Designing a nanobody against the sulfurtransferase TusA

The target was the sulfurtransferase TusA from Alphaproteobacteria.

Target sequence: MDEEVTILDATDLRCPLPVLRARKTLKDLPSGKFLDVFATDEAAPADFAAFCEETGHRLVKIAQNGKIYTIRLRRK

Starting nanobody: QLQLVESGGGLVQAGGSLRLSCTASGSINNAGWFRQGPGKEREFVAYIKKASGTTYYADSVKGRFTISRDNAKNTLYLQMNSLKSEDTAVYYCAAVTVGSPPLLVWGKGTRVTVSS

Predicted structure:
């Protein structure tokens, strides 16, 4: 079920870089495909929520464990 | 296609130690370990960056687990010390492929059971 998913490793990147990289990566994904983002910036959850509201991409899930945020987006 | 094979799981008494290995069929970039306990969602455990060697850990395992890698062998390790019943899970190796776009590839998992 989670065999291969496109990943953006945005660890150690700070606002706005995780969202900018995600925007570029999502542009190349077919509609309905998932993008998993790994981030360490504490702003990332809010930034991705706003990004999804702006663009129409879906914010599927945010999880946090320690300094790592795992954020799943779905290409509109 | 990149394949990841975990080993080293098993039954261990609380307070004990286990070392998990994950051998990749080819070169891998950043990599980590995730786990899925009974009735729970898969969660992050540990992550290590290839170039810098920087490591990240879930709060629940910090100080007890150590991630490491041997790039010459395409192998990722997880040393698990001071195991607790809460650590019972199937442990999955996950690695970012070398390429564009980078993909996250999962192993089949190895089961760890911690008994009291």
């Amino acid at each position: 079920m989670d065999e291969e998913v496109t990943i953006l490793d945005a660890t150690d990147l700070r606002c706005p870089l995780p969202v900018l990289r995600a925007r570029k990566t999502l542009k190349d994904l077919p509609s309905g495909k998932f993008l998993d983002v790994f981030a360490t910036d504490e702003a990332a959850p809010a930034d991705f929520a706003a990004f999804c509201e702006e663009t129409g991409h879906r914010l599927v899930k945010i999880a946090q464990n320690g300094k790592i945020y795992t954020i799943r987006l779905r290409r509109k | 296609q990149l394949q990841l094979v975990e080993s080293g799981g098993g039954l261990v008494q609380a307070g004990g130690s286990l070392r998990l290995s994950c051998t990749a069929s080819g070169s891998i970039n950043n990599a980590g370990w995730f786990r899925q306990g009974p009735g729970k969602e898969r969660e992050f455990v540990a992550y290590i960056k290839k170039a810098s060697g920087t490591t990240y850990y879930a709060d629940s395992v910090k100080g007890r687990f150590t991630i490491s890698r041997d790039n010459a062998k395409n192998t990722l390790y997880l040393q698990m010390n001071s195991l607790k019943s809460e650590d019972t899970a199937v442990y999955y190796c996950a690695a970012v492929t070398v390429g564009s776009p980078p993909l996250l590839v999962w192993g089949k998992g190895t089961r760890v059971t911690v008994s009291s």

All structures and binding effects described here were predicted by computation, and none was measured.

1. The first candidate modified the binder through K49L, and its predicted affinity for the target fell. The substitution replaced a positively charged side chain in CDR2, the second binding loop, with a hydrophobic one. Neither version could be placed reliably on the target, so no contact explained the drop. The starting design remained the parent, meaning the best design so far and the basis for the next candidate.

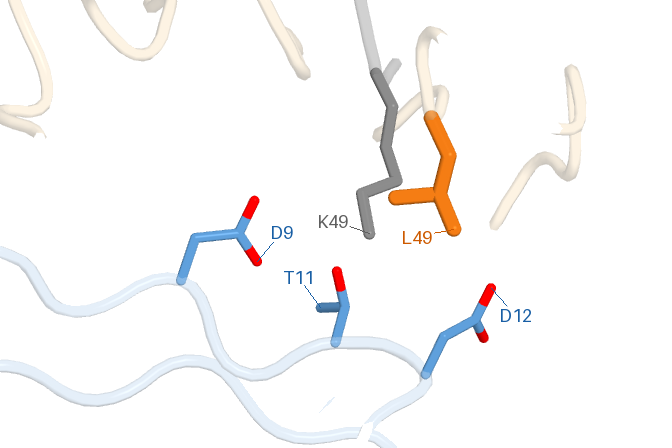
K49L is shown near target Asp9, Thr11 and Asp12, with the old side chain in gray, the new one in orange and the target's residues in blue. Here and below, any dashes link polar atoms that lie close in one sampled model; the text counts only contacts that most of the models share.

2. Y47K was predicted to render the binder less potent than the parent at binding the target. Binder Tyr47, on the strand leading into CDR2, gave up its aromatic ring for a flexible, charged chain. That may have removed a useful packing surface, but the binding geometry was uncertain both before and after, and the substitution was dropped.

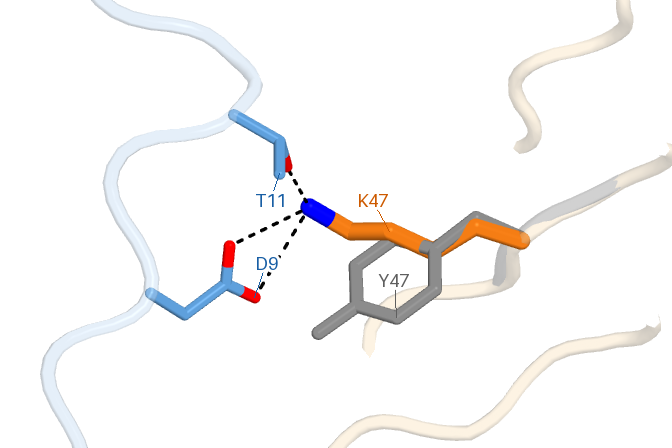
Y47K is shown with target Asp9 and Thr11.

3. Introducing Y47T+L103Y into the binder lowered its predicted affinity. One substitution shrank Tyr47 to a small polar residue, while the other put a larger aromatic group in place of Leu103 in CDR3. With no trustworthy model of either complex, the loss could not be traced to a contact or assigned to one substitution.

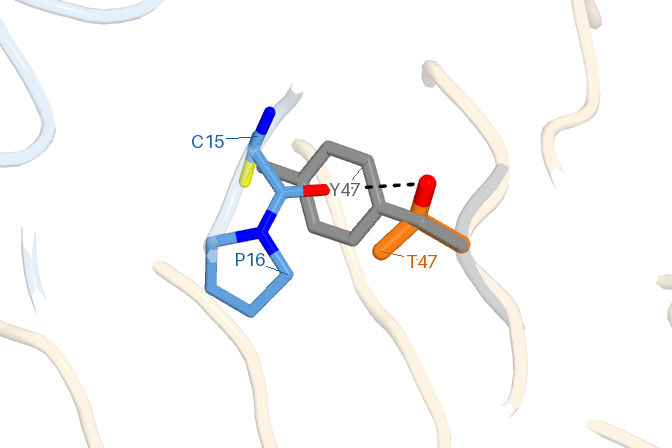
Y47T is shown with target Cys15 and Pro16.

4. Carrying Y47N+L104K, the modelled complex appeared less stable than the parent's. Both substitutions made the binder more polar, with an amide replacing the ring at position 47 and a charge replacing a CDR3 leucine. Lost hydrophobic surface was a possible cause, though neither design had a dependable orientation on the target to support that reading.

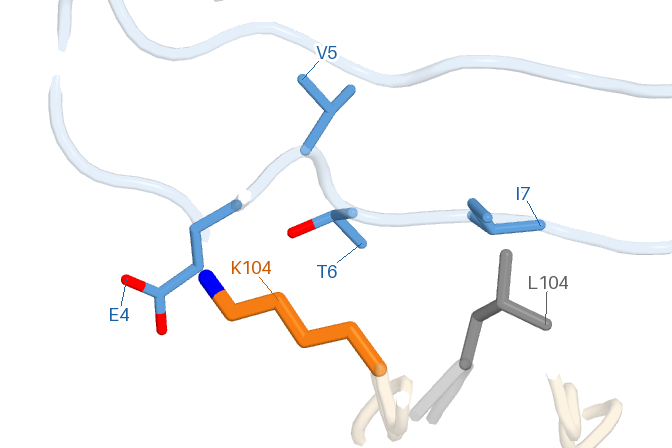
L104K is shown beside target Glu4, Val5, Thr6 and Ile7.

5. The binder was next modified through Y47R+Y56S, and its computed affinity fell. This removed the tyrosines on either side of CDR2, leaving a long cationic side chain and a small hydroxyl group. How the nanobody sat on the target was still unresolved, so contacts offered no explanation.

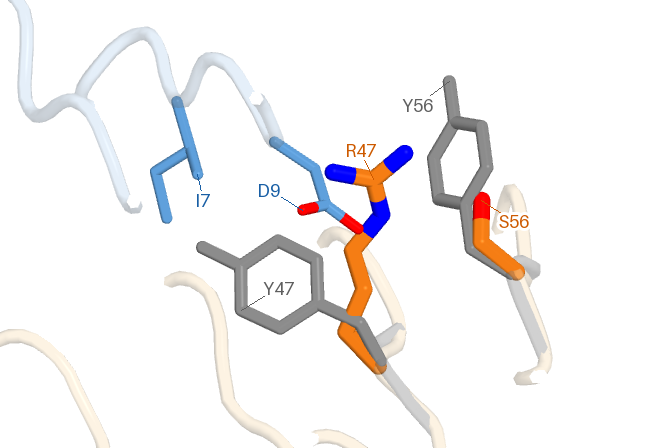
Y47R+Y56S is shown with target Ile7 and Asp9.

6. L103N+L104K rendered the nanobody a weaker predicted binder than the parent. Two neighboring CDR3 leucines became polar residues, which generally cost more to bury at an interface. That was only a chemical guess, since neither complex was modelled with confidence. The starting design was still the parent.

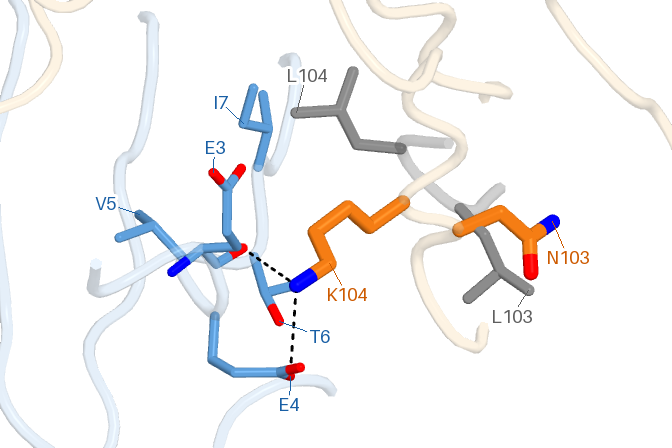
L103N+L104K is shown along the target stretch from Glu3 to Ile7.

7. Introducing T97S raised the binder's predicted affinity by a large margin, and a well-defined complex emerged for the first time. The substitution removed just a methyl group near the start of CDR3, and binder Ser97 made no consistent contact with the target. The benefit was therefore probably indirect. Threonine's branched side chain restricts the backbone more than serine's does, so the loop may have become freer to adopt a suitable shape. This candidate became the parent.

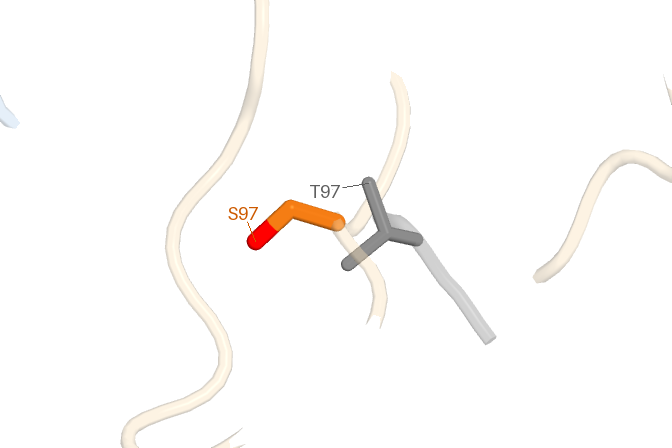
T97S is shown, with no target residue near enough to be drawn.

8. With L103M, the complex appeared far less stable in the prediction than the parent's. Binder Leu103 had rested against target Thr6 and Leu8, at the start of a target strand. With methionine there, the nanobody no longer had a clear placement. Methionine is also hydrophobic, but it is unbranched and more flexible, which suggested that this patch depended on leucine's shape. Leu103 was kept.

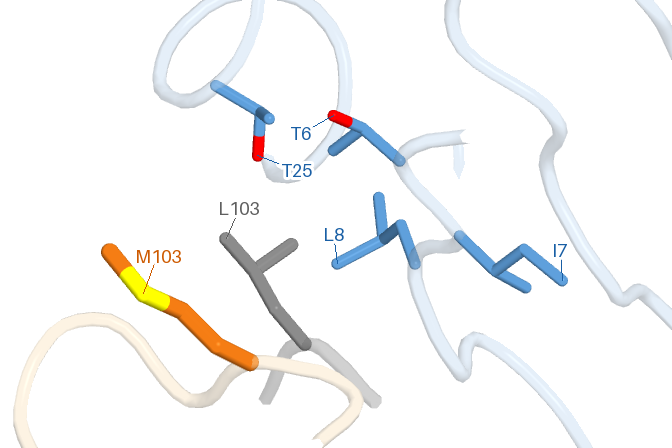
L103M is shown with target Thr6, Ile7, Leu8 and Thr25.

9. When the binder was modified through L103F, its predicted affinity fell sharply. The packing of binder Leu103 against target Thr6 and Leu8 again gave way to an uncertain complex. Since both a flexible chain and a rigid ring had fared badly, the likeliest inference was that the site suited a compact, branched side chain and that hydrophobicity alone was not enough.

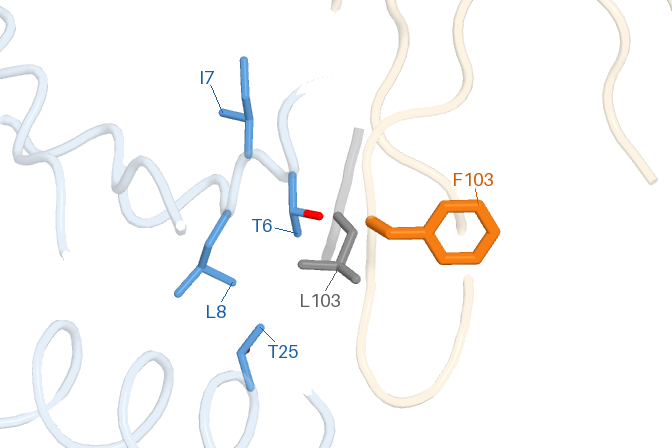
L103F is shown with target Thr6, Ile7, Leu8 and Thr25.

10. S100G was predicted to make the binder more potent than the parent at binding the target. Ser100 in CDR3 had only grazed target Lys24, and glycine made no lasting contact. The differences lay elsewhere: binder Lys49 gained packing against target Asp12, while binder Tyr56 gained a hydrogen bond to that aspartate and packing against target Lys67. Binder Trp106 lost its hydrogen bond to the backbone of target Val5. Glycine's backbone freedom may have let the nanobody settle a little differently. S100G was carried forward with T97S.

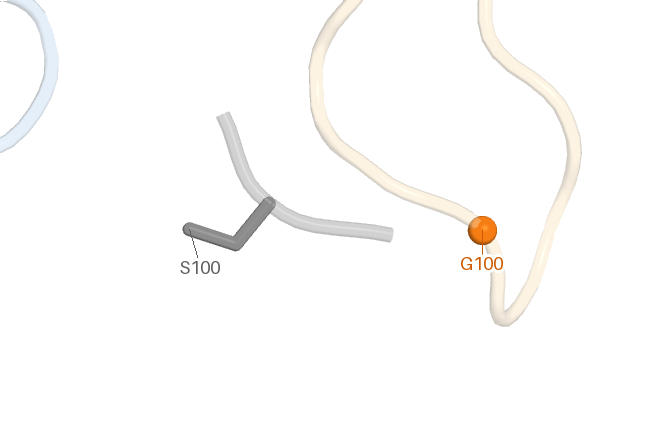
S100G is shown, with no target residue close enough to appear.

11. Introducing P102W kept the predicted affinity about where it was. Binder Pro102, in CDR3, had packed against target Leu8 and shared a backbone-to-backbone hydrogen bond with target Asp9. Tryptophan preserved that bond and packed against target Asp9 and Arg21 instead. The new packing seemed to offset the old without adding anything, and the parent kept its proline.

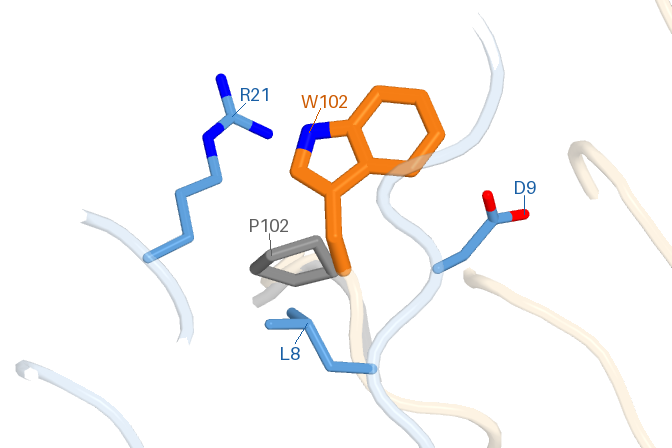
P102W is shown with target Leu8, Asp9 and Arg21.

12. Carrying Y47A, the modelled complex appeared far less stable than the parent's. Binder Tyr47 had hydrogen-bonded to target Asp9 while packing against that residue and target Phe38. Alanine has neither the hydroxyl nor the ring, and the candidate could not be positioned with confidence. Tyrosine's ability to serve a polar and an aromatic partner at once probably mattered. This was consistent with the earlier losses whenever Tyr47 was replaced, although of those only Y47K had tested the position alone.

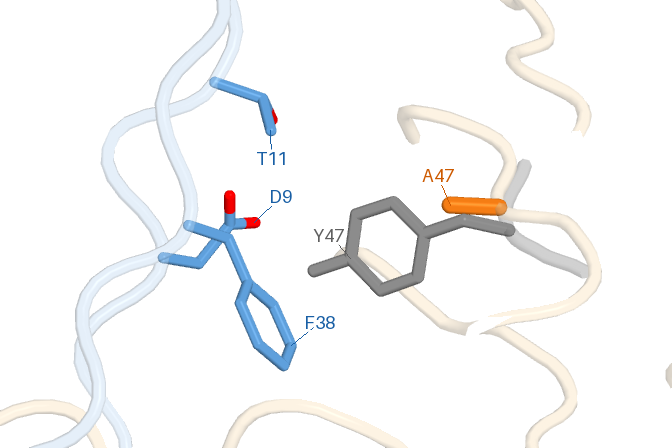
Y47A is shown with target Asp9, Thr11 and Phe38.

13. The binder was then modified through N29D+K49L, and its predicted affinity rose. Position 29 in CDR1 made no persistent target contact as either asparagine or aspartate. Binder Lys49 had formed a salt bridge with target Asp12, hydrogen-bonded to the side chain and backbone of target Thr11, and packed against both residues. Leucine kept only the packing on Asp12. Elsewhere, binder Asn30 gained a hydrogen bond to target Thr11 and binder Pro102 gained packing on target Arg21, while binder Tyr56 lost its hydrogen bond to target Asp12. The lysine's polar contacts may have barely repaid the cost of shedding water, but neither substitution could be credited alone. K49L by itself had hurt the starting design, so either the background or N29D apparently mattered. Both substitutions joined the parent.

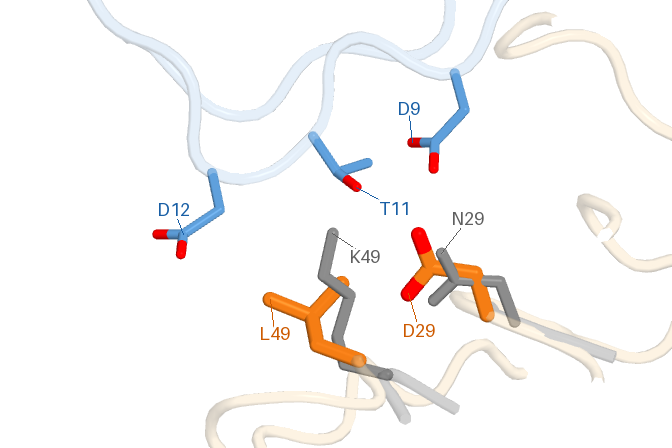
N29D+K49L is shown with target Asp9, Thr11 and Asp12.

14. N30L+L103Y was predicted to leave the binder far less potent than the parent at binding the target. Binder Asn30, in CDR1, had hydrogen-bonded to target Asp9 and Thr11, and binder Leu103 had covered target Thr6 and Leu8. The candidate had no reliable binding geometry. Either substitution could have been responsible, since a leucine side chain cannot make those hydrogen bonds and an aromatic ring at position 103 had already fared badly. Neither was kept.

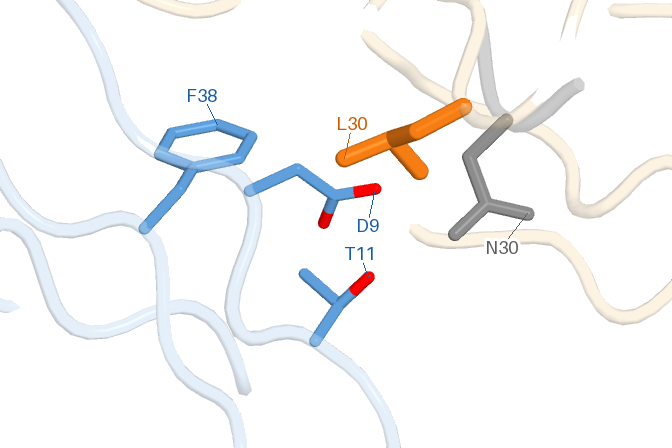
N30L is shown with target Asp9, Thr11 and Phe38.

15. Introducing N30V greatly lowered the computed affinity. This time binder Asn30 was changed alone, and that was enough to leave the complex poorly defined. Valine is similar in size but has no side-chain donor or acceptor to offer target Asp9 and Thr11. The result suggested that this spot needed a polar partner, although valine's branching could also have disturbed the loop.

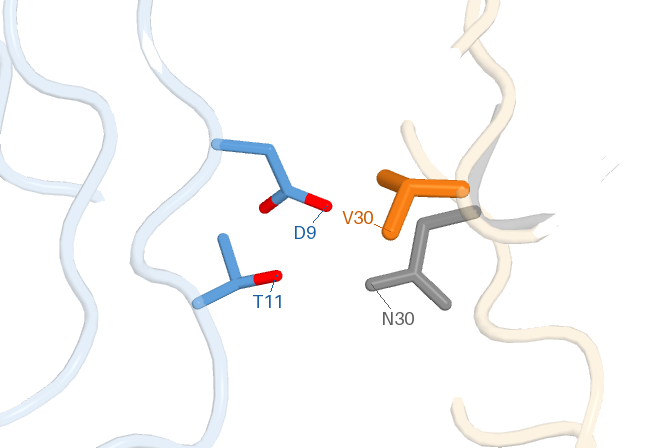
N30V is shown with target Asp9 and Thr11.

16. With P102M, the predicted complex appeared less stable than the parent's. Methionine retained the main-chain hydrogen bond with target Asp9 and packed against that residue, but it lost proline's contacts with target Leu8 and Arg21. Tryptophan, which had broken even in an earlier parent, had at least reached Arg21. Side-chain packing therefore seemed to count here in addition to the backbone bond, and Pro102 stayed.

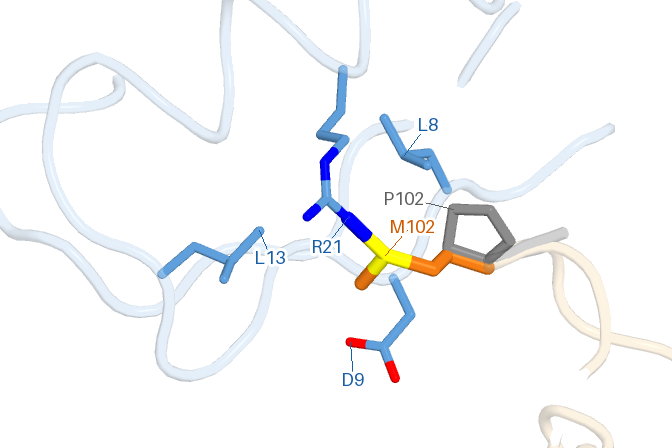
P102M is shown with target Leu8, Asp9, Leu13 and Arg21.

17. Modified through L49K+G100S, the binder showed a large fall in predicted affinity. Both substitutions restored starting residues. Binder Lys49 recovered its salt bridge with target Asp12 and its hydrogen bonds to target Thr11, while binder Ser100 made no stable contact. Meanwhile, binder Asn30 lost its bond to target Thr11, and binder Pro102 lost its packing on target Arg21. Lys49 may have competed with Asn30 for the threonine, or serine may have restricted CDR3, but the two effects were not separated. Regaining a salt bridge was not enough, and the parent stood.

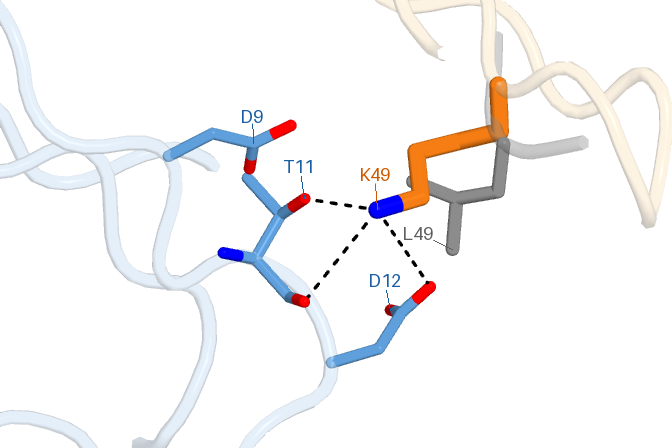
L49K is shown with target Asp9, Thr11 and Asp12.

The best design overall was candidate 13, which carried N29D+K49L+T97S+S100G. It was predicted to bind far better than the starting nanobody, with a confidently modelled interface.

Final sequence: QLQLVESGGGLVQAGGSLRLSCTASGSIDNAGWFRQGPGKEREFVAYILKASGTTYYADSVKGRFTISRDNAKNTLYLQMNSLKSEDTAVYYCAAVSVGGPPLLVWGKGTRVTVSS

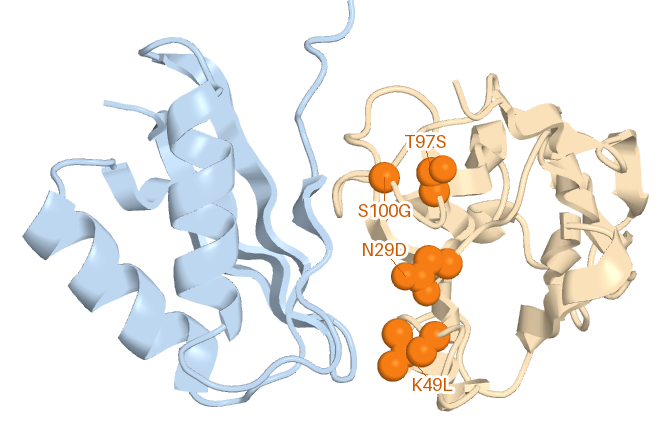
The whole final complex is shown with the target in pale blue, the binder in pale orange and the side chains that differ from the start as orange spheres.

For this target, the predictions favored a CDR3 lying along the strand from target Ile7 to Asp9. Binder Leu104 and Pro102 made backbone hydrogen bonds to target Ile7 and Asp9, respectively, with hydrophobic packing around them. Binder Leu103 covered target Thr6 and Leu8, binder Leu104 and Trp106 covered target Ile7, and binder Val96 lay against target Asp9. Leucine was preferred at position 103, and position 102 suited proline, with tryptophan tolerated in an earlier parent.

Next to that strand, the predictions favored neutral hydrogen-bonding side chains: binder Asn30 for target Asp9 and Thr11, and binder Tyr47 for target Asp9, with its ring against target Phe38. Binder Phe34 and Phe44 also packed on that phenylalanine, and binder Tyr56 lay against target Thr40, Lys67 and Ile68. Binder Glu41 formed a salt bridge with target Lys61, and binder Asp59 hydrogen-bonded to target Asn65 and Gly66. None of these supporting positions was tested alone.

Away from direct contact, the predictions favored small residues in CDR3, namely Ser97 and Gly100, and in that setting they preferred binder Leu49 together with Asp29. They argued against removing the Tyr47 ring, making Asn30 hydrophobic, putting methionine at position 102, replacing Leu103 with methionine or an aromatic residue, and restoring Lys49 together with Ser100.